# Substitutions in an antibody Fv against KaiB

A surface that mixes charged and polar side chains with a few exposed hydrophobic ones poses a chemical problem: a binder must cover the greasy parts while replacing the water it strips from the rest. This site on the bacterial circadian clock protein KaiB is such a surface, built from a helix and neighbouring loops and strands.

Target: MSRYRFTLFVAGDTARSQRAYASLRRICRERLGDEFEIELVDVVSEPEKAEAHRILTTPTVLKEHPEPRRRITGDLSDATRVMAALGMEPGWPDLLHPA

Starting Fv: VH: EVQLQESGPSLVKPSQTLSLTCSVTGDYVTKLDWSWIRKFPGNKLEYMGYIDDEGDTSYHPSLKSRISITRDTSKNQYYLQLNSVTTEDTATYYCASYFEQVWGAGTTVTVSS VL: DIVLTQSPATLSVTPGDSVSLSCRASQSDVEFFHWYQQKSHESPRLLIKYVSQLHSGIPSRFSGSGSGTDFTLSINSVETEDFGMYFCQQKLVDFTTFGGGTKLEIK

Predicted complex (target, then binder):
Amino acid sequence: MSRYRFTLFVAGDTARSQRAYASLRRICRERLGDEFEIELVDVVSEPEKAEAHRILTTPTVLKEHPEPRRRITGDLSDATRVMAALGMEPGWPDLLHPA
Amino acid sequence: EVQLQESGPSLVKPSQTLSLTCSVTGDYVTKLDWSWIRKFPGNKLEYMGYIDDEGDTSYHPSLKSRISITRDTSKNQYYLQLNSVTTEDTATYYCASYFEQVWGAGTTVTVSS
Amino acid sequence: DIVLTQSPATLSVTPGDSVSLSCRASQSDVEFFHWYQQKSHESPRLLIKYVSQLHSGIPSRFSGSGSGTDFTLSINSVETEDFGMYFCQQKLVDFTTFGGGTKLEIK
């Protein structure tokens, strides 16, 4: 049973689309280990999925599960911004990392 | 529907430059990223590189000194050049979209004296 | 370099058998992982994208799984049209590699 589910909307069969995926995946692995799924949706080849979710710009990430649902649009390279928008901010202090 | 078709010589002599063309139909060559891939005798596939929607390229490190991928937006084509070929470059060459969901039919090139 | 090692090199089966094809990556930090089929005299065809997502138009008897360095393509009840070569691929933006292939042939 997956604990976190994301959908990433991108535009086109391109390296730019892959970089957006890689950024999201890196953030998810750092915060969630292996306990997540990312679905990639290319809005050019699957426009009905983008319309159903009211996707106006790419890249766009939806956090589908767990509640609450969240979304972020635009550059995914800033991990802090992405985590804040998706409700994934670090909750634990660095007390578990001895100097 | 995007379709890709390779064209070029079937025979090239050692030390010469291999030049292939990929003709793109069904979309503009500037809208997506495009790859070259080859299959050697014995069924080994090698990813050669790609050209992106801005015209920038990325190449396999082993080929970087002798490969060039370019495009011509007026003809809706992109190209492979491989310099200084040897018999080890004998392969079937494919053009493909970046995620390789669309492939050309392939063209077999033999490098021989 | 990320090396993909496919096993077995050849798998002989009777139509109706269920089979699993293995691909092992030399490193665990791959971004995309895909499976391709290539029948005689045809171009490669994408079967499974992103480890486990069935590509449009591919029969549901194909499935993919795996994580880290170990990936599997499964065919539930092989049909005669399934015989041919199967390749795994890892894709990083600047470095894409293929496995050596598994030949699925009639017993």
């Amino acid at each position: 049973m997956s604990r976190y589910r994301f959908t990433l909307f991108v535009a086109g069969d391109t390296a730019r689309s892959q970089r957006a995926y890689a950024s999201l995946r890196r953030i998810c692995r750092e915060r969630l280990g292996d306990e997540f799924e990312i679905e990639l949706v290319d809005v050019v080849s699957e426009p009905e999925k983008a319309e159903a979710h009211r996707i106006l710009t790419t890249p766009t990430v939806l956090k589908e599960h767990p509640e609450p649902r969240r979304r972020i649009t635009g550059d995914l390279s800033d991990a802090t911004r992405v985590m804040a928008a998706l409700g994934m901010e670090p909750g634990w202090p660095d007390l578990l990392h001895p100097a | 529907e995007v379709q890709l078709q390779e064209s070029g010589p079937s025979l090239v002599k050692p030390s010469q430059t291999l030049s292939l063309t990929c003709s793109v139909t069904g979309d503009y060559v500037t809208k997506l990223d495009w790859s070259w891939i080859r299959k050697f005798p014995g069924n080994k596939l090698e990813y050669m590189g790609y050209i992106d929607d801005e015209g920038d390229t990325s190449y396999h490190p082993s080929l970087k000194s002798r490969i060039s991928i370019t495009r011509d937006t007026s003809k809706n084509q992109y190209y492979l050049q491989l310099n200084s070929v040897t018999t080890e470059d004998t392969a079937t060459y494919y053009c493909a979209s970046y995620f390789e969901q669309v492939w050309g039919a392939g063209t077999t090139v033999t490098v021989s004296s | 370099d990320i090396v993909l090692t496919q096993s077995p090199a050849t798998l002989s089966v009777t139509p109706g058998d269920s089979v699993s094809l293995s691909c092992r990556a030399s490193q665990s930090d791959v971004e995309f992982f895909h499976w391709y089929q290539q029948k005689s005299h045809e171009s490669p065809r994408l079967l499974i994208k992103y480890v486990s997502q069935l590509h449009s138009g591919i029969p549901s008897r194909f499935s993919g799984s795996g994580s880290g360095t170990d990936f599997t393509l499964s065919i539930n009840s092989v049909e005669t049209e399934d015989f041919g070569m199967y390749f795994c691929q890892q894709k990083l933006v600047d470095f894409t590699t293929f496995g050596g292939g598994t030949k699925l042939e009639i017993k």

Every structure, gain and loss here is a computational estimate, not a measurement. Numbering is sequential along each chain; antibody residues are marked VH or VL, and unmarked residues are KaiB's.

Initially, VH grips the D13–T14 loop and the start of the helix, where VH D53 and VH E54 form salt bridges with R16. VL lies further along, around Q18 and Y21. Each mutant is made from, and compared with, the best design so far, called the working design.

1. Under VH L32K+Y98L, predicted affinity falls sharply. VH L32, in CDR-H1, lay against G12 and D13, while VH Y98, in CDR-H3, covered D13, T14, A15 and Q18 and hydrogen-bonded to D13 and Q18. The mutant cannot be placed reliably on KaiB, and either substitution could be responsible.

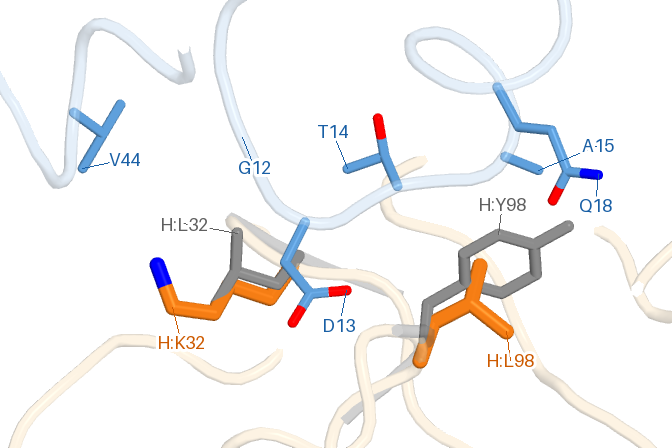
VH L32K+Y98L laid onto the earlier pose near G12–A15 and Q18, with old side chains gray, new ones orange and target residues blue. Only one of the repeated predictions is pictured each time, with dashes for its possible hydrogen bonds; a bond that most other predictions lack is treated as absent in the text.

2. The VH Y98H variant is predicted to bind KaiB far worse. Histidine keeps none of the tyrosine's contacts steadily, and the Fv shifts, losing the hold of VH L32 and VH D33 on D13 while VL D29 gains a salt bridge with R25. The smaller ring may be unable to support the starting pose.

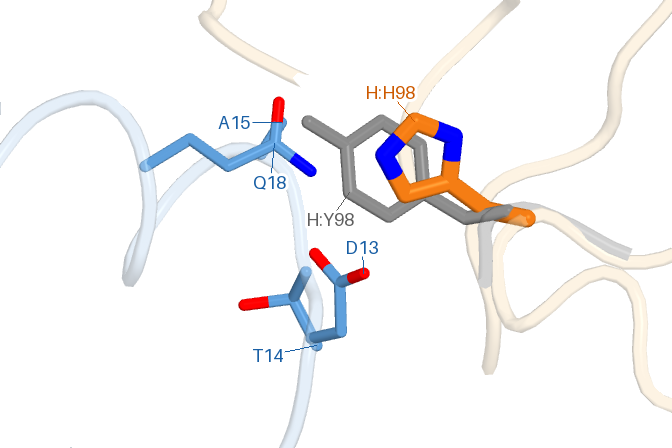
VH Y98H near D13, T14, A15 and Q18, with the old binder laid onto the new pose.

3. The modelled interface after VH Y98D+F99L is plausibly less stable. The aspartate only grazes D13 and T14. VH F99 lay against D13 and S17 and made a backbone hydrogen bond to D13; leucine keeps only the packing with D13. The pose shifts, bringing VL F32 onto D13 and S17, which may partly compensate.

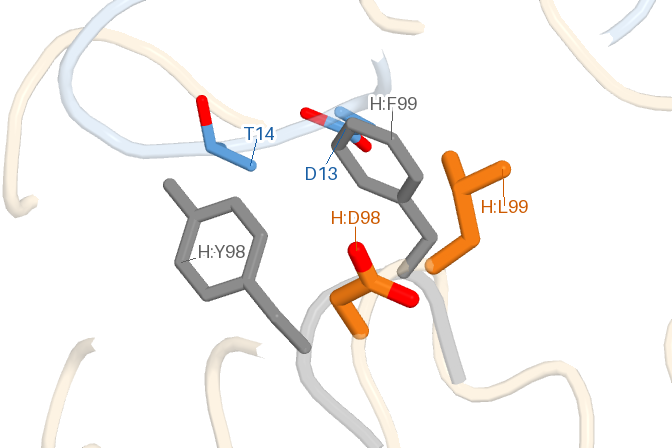
VH Y98D+F99L beside D13 and T14, with the old binder laid onto the new pose.

4. Our model suggests that VL E31R+F32D severely hinders recognition. In CDR-L1, VL E31 hydrogen-bonded to Q18 and touched A22, and VL F32 rested against Q18 and Y21. No dependable complex emerges. Reversing a charge and exchanging a ring for a carboxylate could each be costly here, and this mutant cannot separate them.

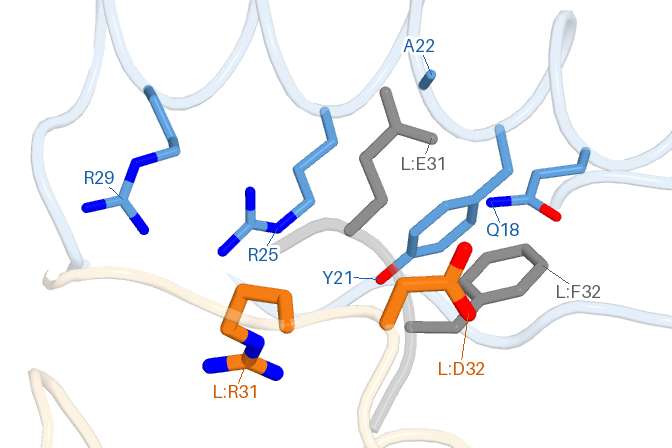
VL E31R+F32D laid onto the earlier pose near Q18, Y21, A22 and R25.

5. With VH D33T, computed affinity drops steeply. This CDR-H1 aspartate contacted T14 and hydrogen-bonded to the backbones of D13 and A15; with threonine, the binding mode becomes uncertain. A carboxylate suits the exposed amides at the start of a helix, and a neutral, branched side chain is probably a poor replacement.

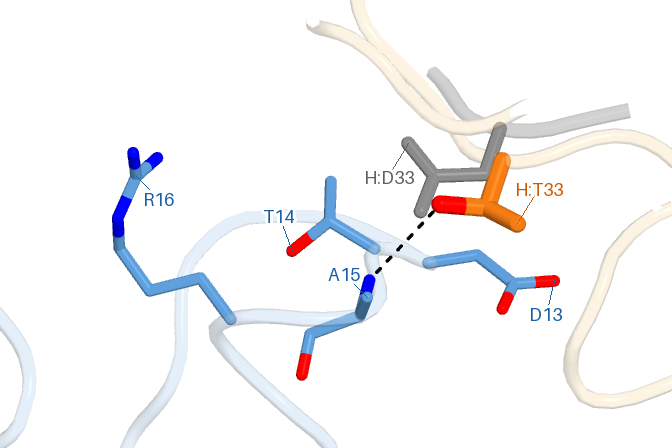
VH D33T beside D13, T14, A15 and R16.

6. The VL E31P variant is predicted to bind better, and becomes the working design. Proline gives up the hydrogen bond to Q18 and settles against Y21 and L40, a hydrophobic patch that should suit its ring. The Fv shifts: VL D29 now hydrogen-bonds to Y21 and VH D52 pairs with R19, while VH L32 leaves the loop and VH D33 loses its backbone bond to D13. The gain may belong to the new pose as much as to the proline's own contacts.

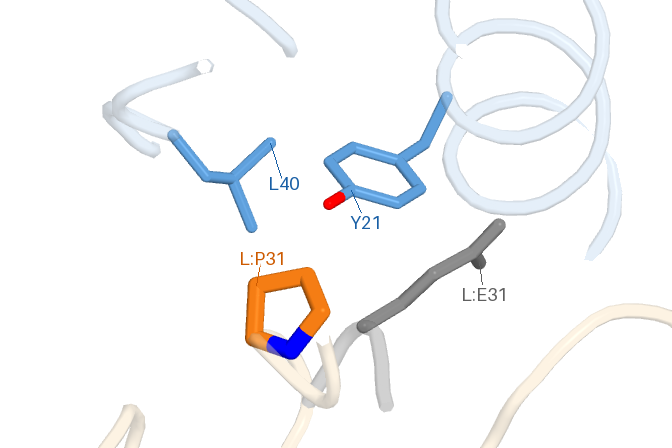
VL E31P against Y21 and L40, with the old binder laid onto the new pose.

7. After VL F32N, the computed interface is plausibly much less stable. In the shifted pose, the phenylalanine sits among D13, S17, Q18, Y21 and L40, linking loop, helix and strand. The asparagine mutant finds no convincing orientation, presumably because a small amide cannot fill that space.

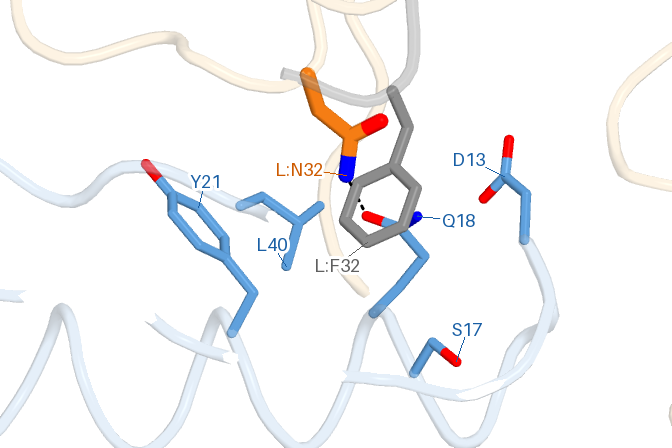
VL F32N among D13, S17, Q18, Y21 and L40.

8. The model suggests that VL Y50A greatly weakens recognition. This CDR-L2 tyrosine lay against D13, L40 and D42, hydrogen-bonding to D42 and the D13 backbone. Alanine, with neither ring nor hydroxyl, makes no lasting contact. The damage also reaches CDR-L1, where VL D29 releases Y21 and VL F32 releases D13.

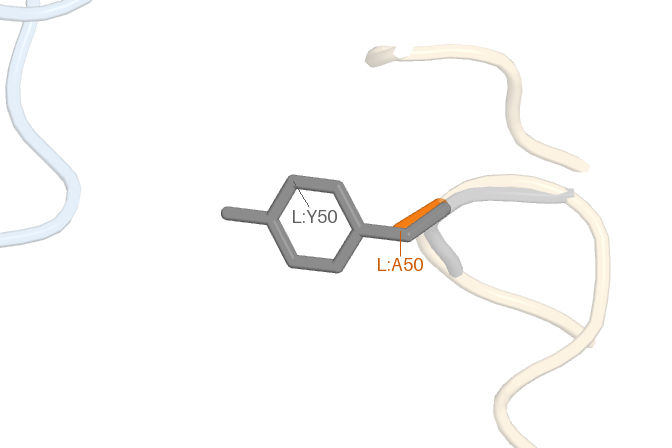
VL Y50A, with the old binder laid onto the new pose and no target residue close enough to draw.

9. Under VL K49H, predicted affinity hardly moves. Lysine and histidine alike just brush S45 from this framework position, so its chemistry seems to matter little. VL D29 loses its contacts with Y21 at no evident cost, and the working design keeps the lysine.

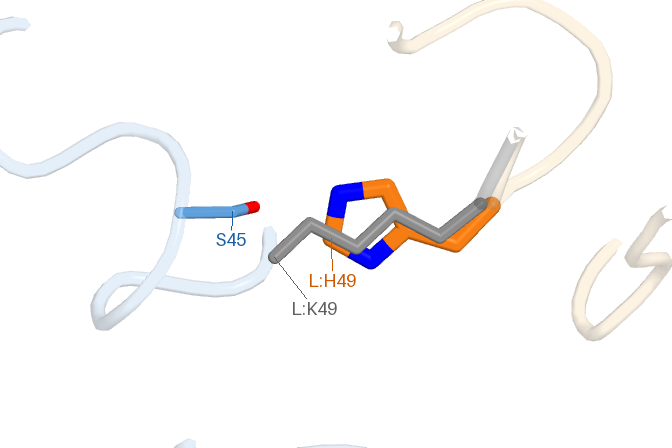
VL K49H near S45.

10. The VH Y98N + VL K91S variant is expected to bind better, and both substitutions are carried forward. VH Y98, by now contacting only T14 and Q18, becomes an asparagine that skims D13. In CDR-L3, the salt bridge from VL K91 to D13 gives way to a serine hydrogen bond. VH F99 gains V44 but leaves D13, and the VH D52–R19 pair is lost. Smaller side chains may let the surfaces settle together, though neither substitution can be credited alone. The tyrosine that seemed necessary in the starting pose is dispensable in this setting.

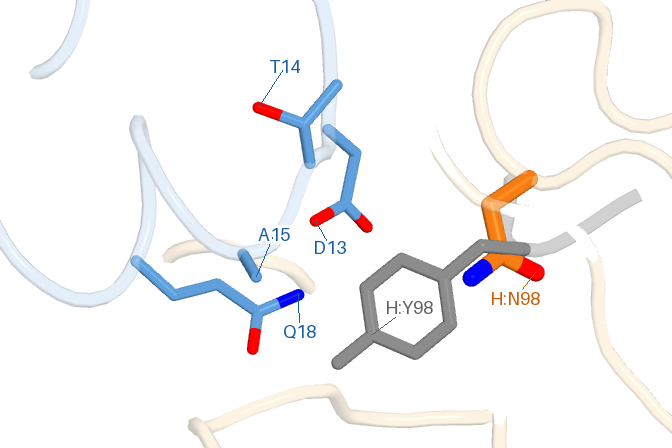
VH Y98N near D13, T14, A15 and Q18.

11. The modelled interface with VH D33L is plausibly far less stable. Leucine still touches T14 but cannot hydrogen-bond to the A15 backbone. VH Y50 also loses A15, and VH D53 its salt bridge with R16. Together with the threonine result, this suggests that the carboxylate anchors VH at the tip of the helix.

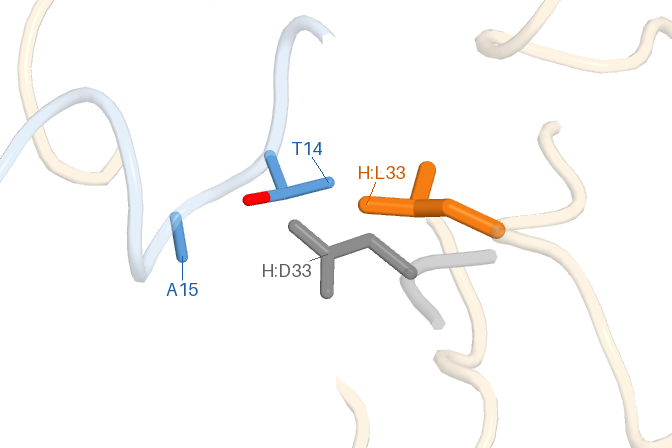
VH D33L beside T14 and A15.

12. Our model suggests that VH E100Y enhances recognition, so it joins the working design. Neither glutamate nor tyrosine at this CDR-H3 position touches KaiB consistently, and the contacts do not explain the gain. An indirect effect on loop shape or charge is possible.

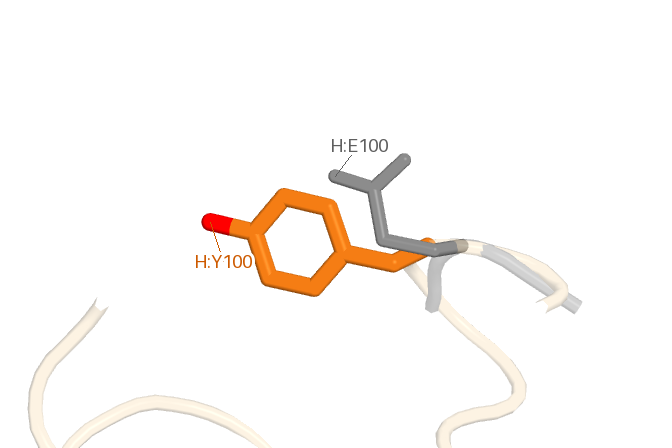
VH E100Y, with no target residue close enough to draw.

13. Under VL F32D, expected affinity plunges. The ring that spanned D13, S17, Q18, Y21 and L40 is gone, and no trustworthy complex remains. As with asparagine, lost hydrophobic bulk is the likely cause, perhaps compounded by a negative charge near D13.

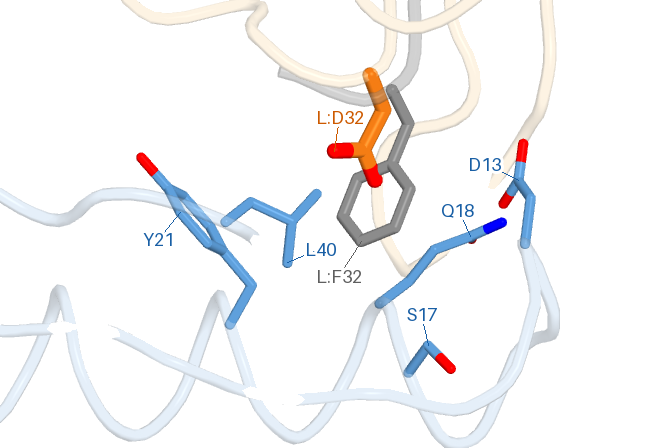
VL F32D laid onto the earlier pose among D13, S17, Q18, Y21 and L40.

14. The VL Y50E+D94I variant is predicted to bind much worse. Glutamate loses the tyrosine's hydrogen bonds and its contact with L40, and puts a like charge beside D42. In CDR-L3, VL D94 scarcely reached Q18, and isoleucine holds no contact. VL F32 also loses Y21, and VL Q53 its bond to E46. Given the alanine result, VL Y50E is the likelier cause, although it is not isolated here.

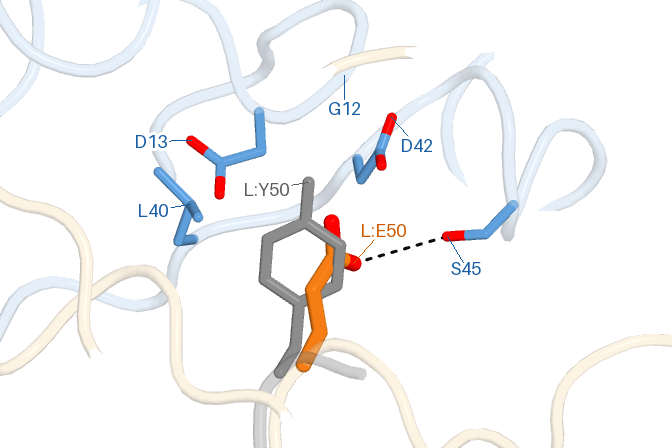
VL Y50E near G12, D13, L40, D42 and S45.

15. With VH F99Y, the computed interface is plausibly as stable as before. Both rings lie against A11, G12, T14 and V44, and the added hydroxyl makes no new bond. The working design retains phenylalanine.

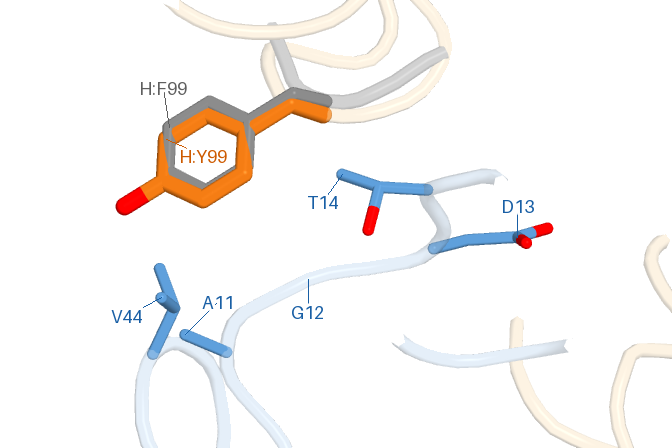
VH F99Y near A11–T14 and V44.

The best design overall is mutant 12, carrying VH Y98N+E100Y and VL E31P+K91S. It is predicted to bind far better than the starting Fv, with a confidently modelled interface.

Final Fv: VH: EVQLQESGPSLVKPSQTLSLTCSVTGDYVTKLDWSWIRKFPGNKLEYMGYIDDEGDTSYHPSLKSRISITRDTSKNQYYLQLNSVTTEDTATYYCASNFYQVWGAGTTVTVSS VL: DIVLTQSPATLSVTPGDSVSLSCRASQSDVPFFHWYQQKSHESPRLLIKYVSQLHSGIPSRFSGSGSGTDFTLSINSVETEDFGMYFCQQSLVDFTTFGGGTKLEIK

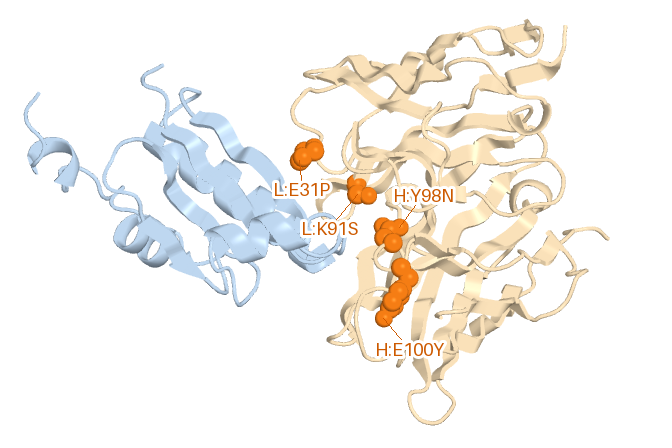
The final complex, with KaiB pale blue, the Fv pale orange and side chains that differ from the start as orange spheres.

The predictions favor a binder that covers KaiB's hydrophobic patches with rings: phenylalanine at VL 32 between loop, helix and strand, proline at VL 31 against Y21 and L40, and phenylalanine or tyrosine at VH 99 against the loop and V44. Tyrosine at VL 50 supplies both packing and hydrogen bonding beside D42, and aspartate at VH 33 meets the A15 backbone.

Around this core, the favored design pairs VH D53 and VH E54 with R16 and VL D29 with R25, while VL H34 and VL S91 hydrogen-bond to D13. Small polar residues at VH 98 and VL 91 are favored as a pair in the shifted pose, and tyrosine at VH 100 is predicted to help for reasons that remain unclear. The predictions argue against small polar residues at VL 32, removing the ring at VL 50, placing an acid against D42, and replacing the VH 33 carboxylate with threonine or leucine.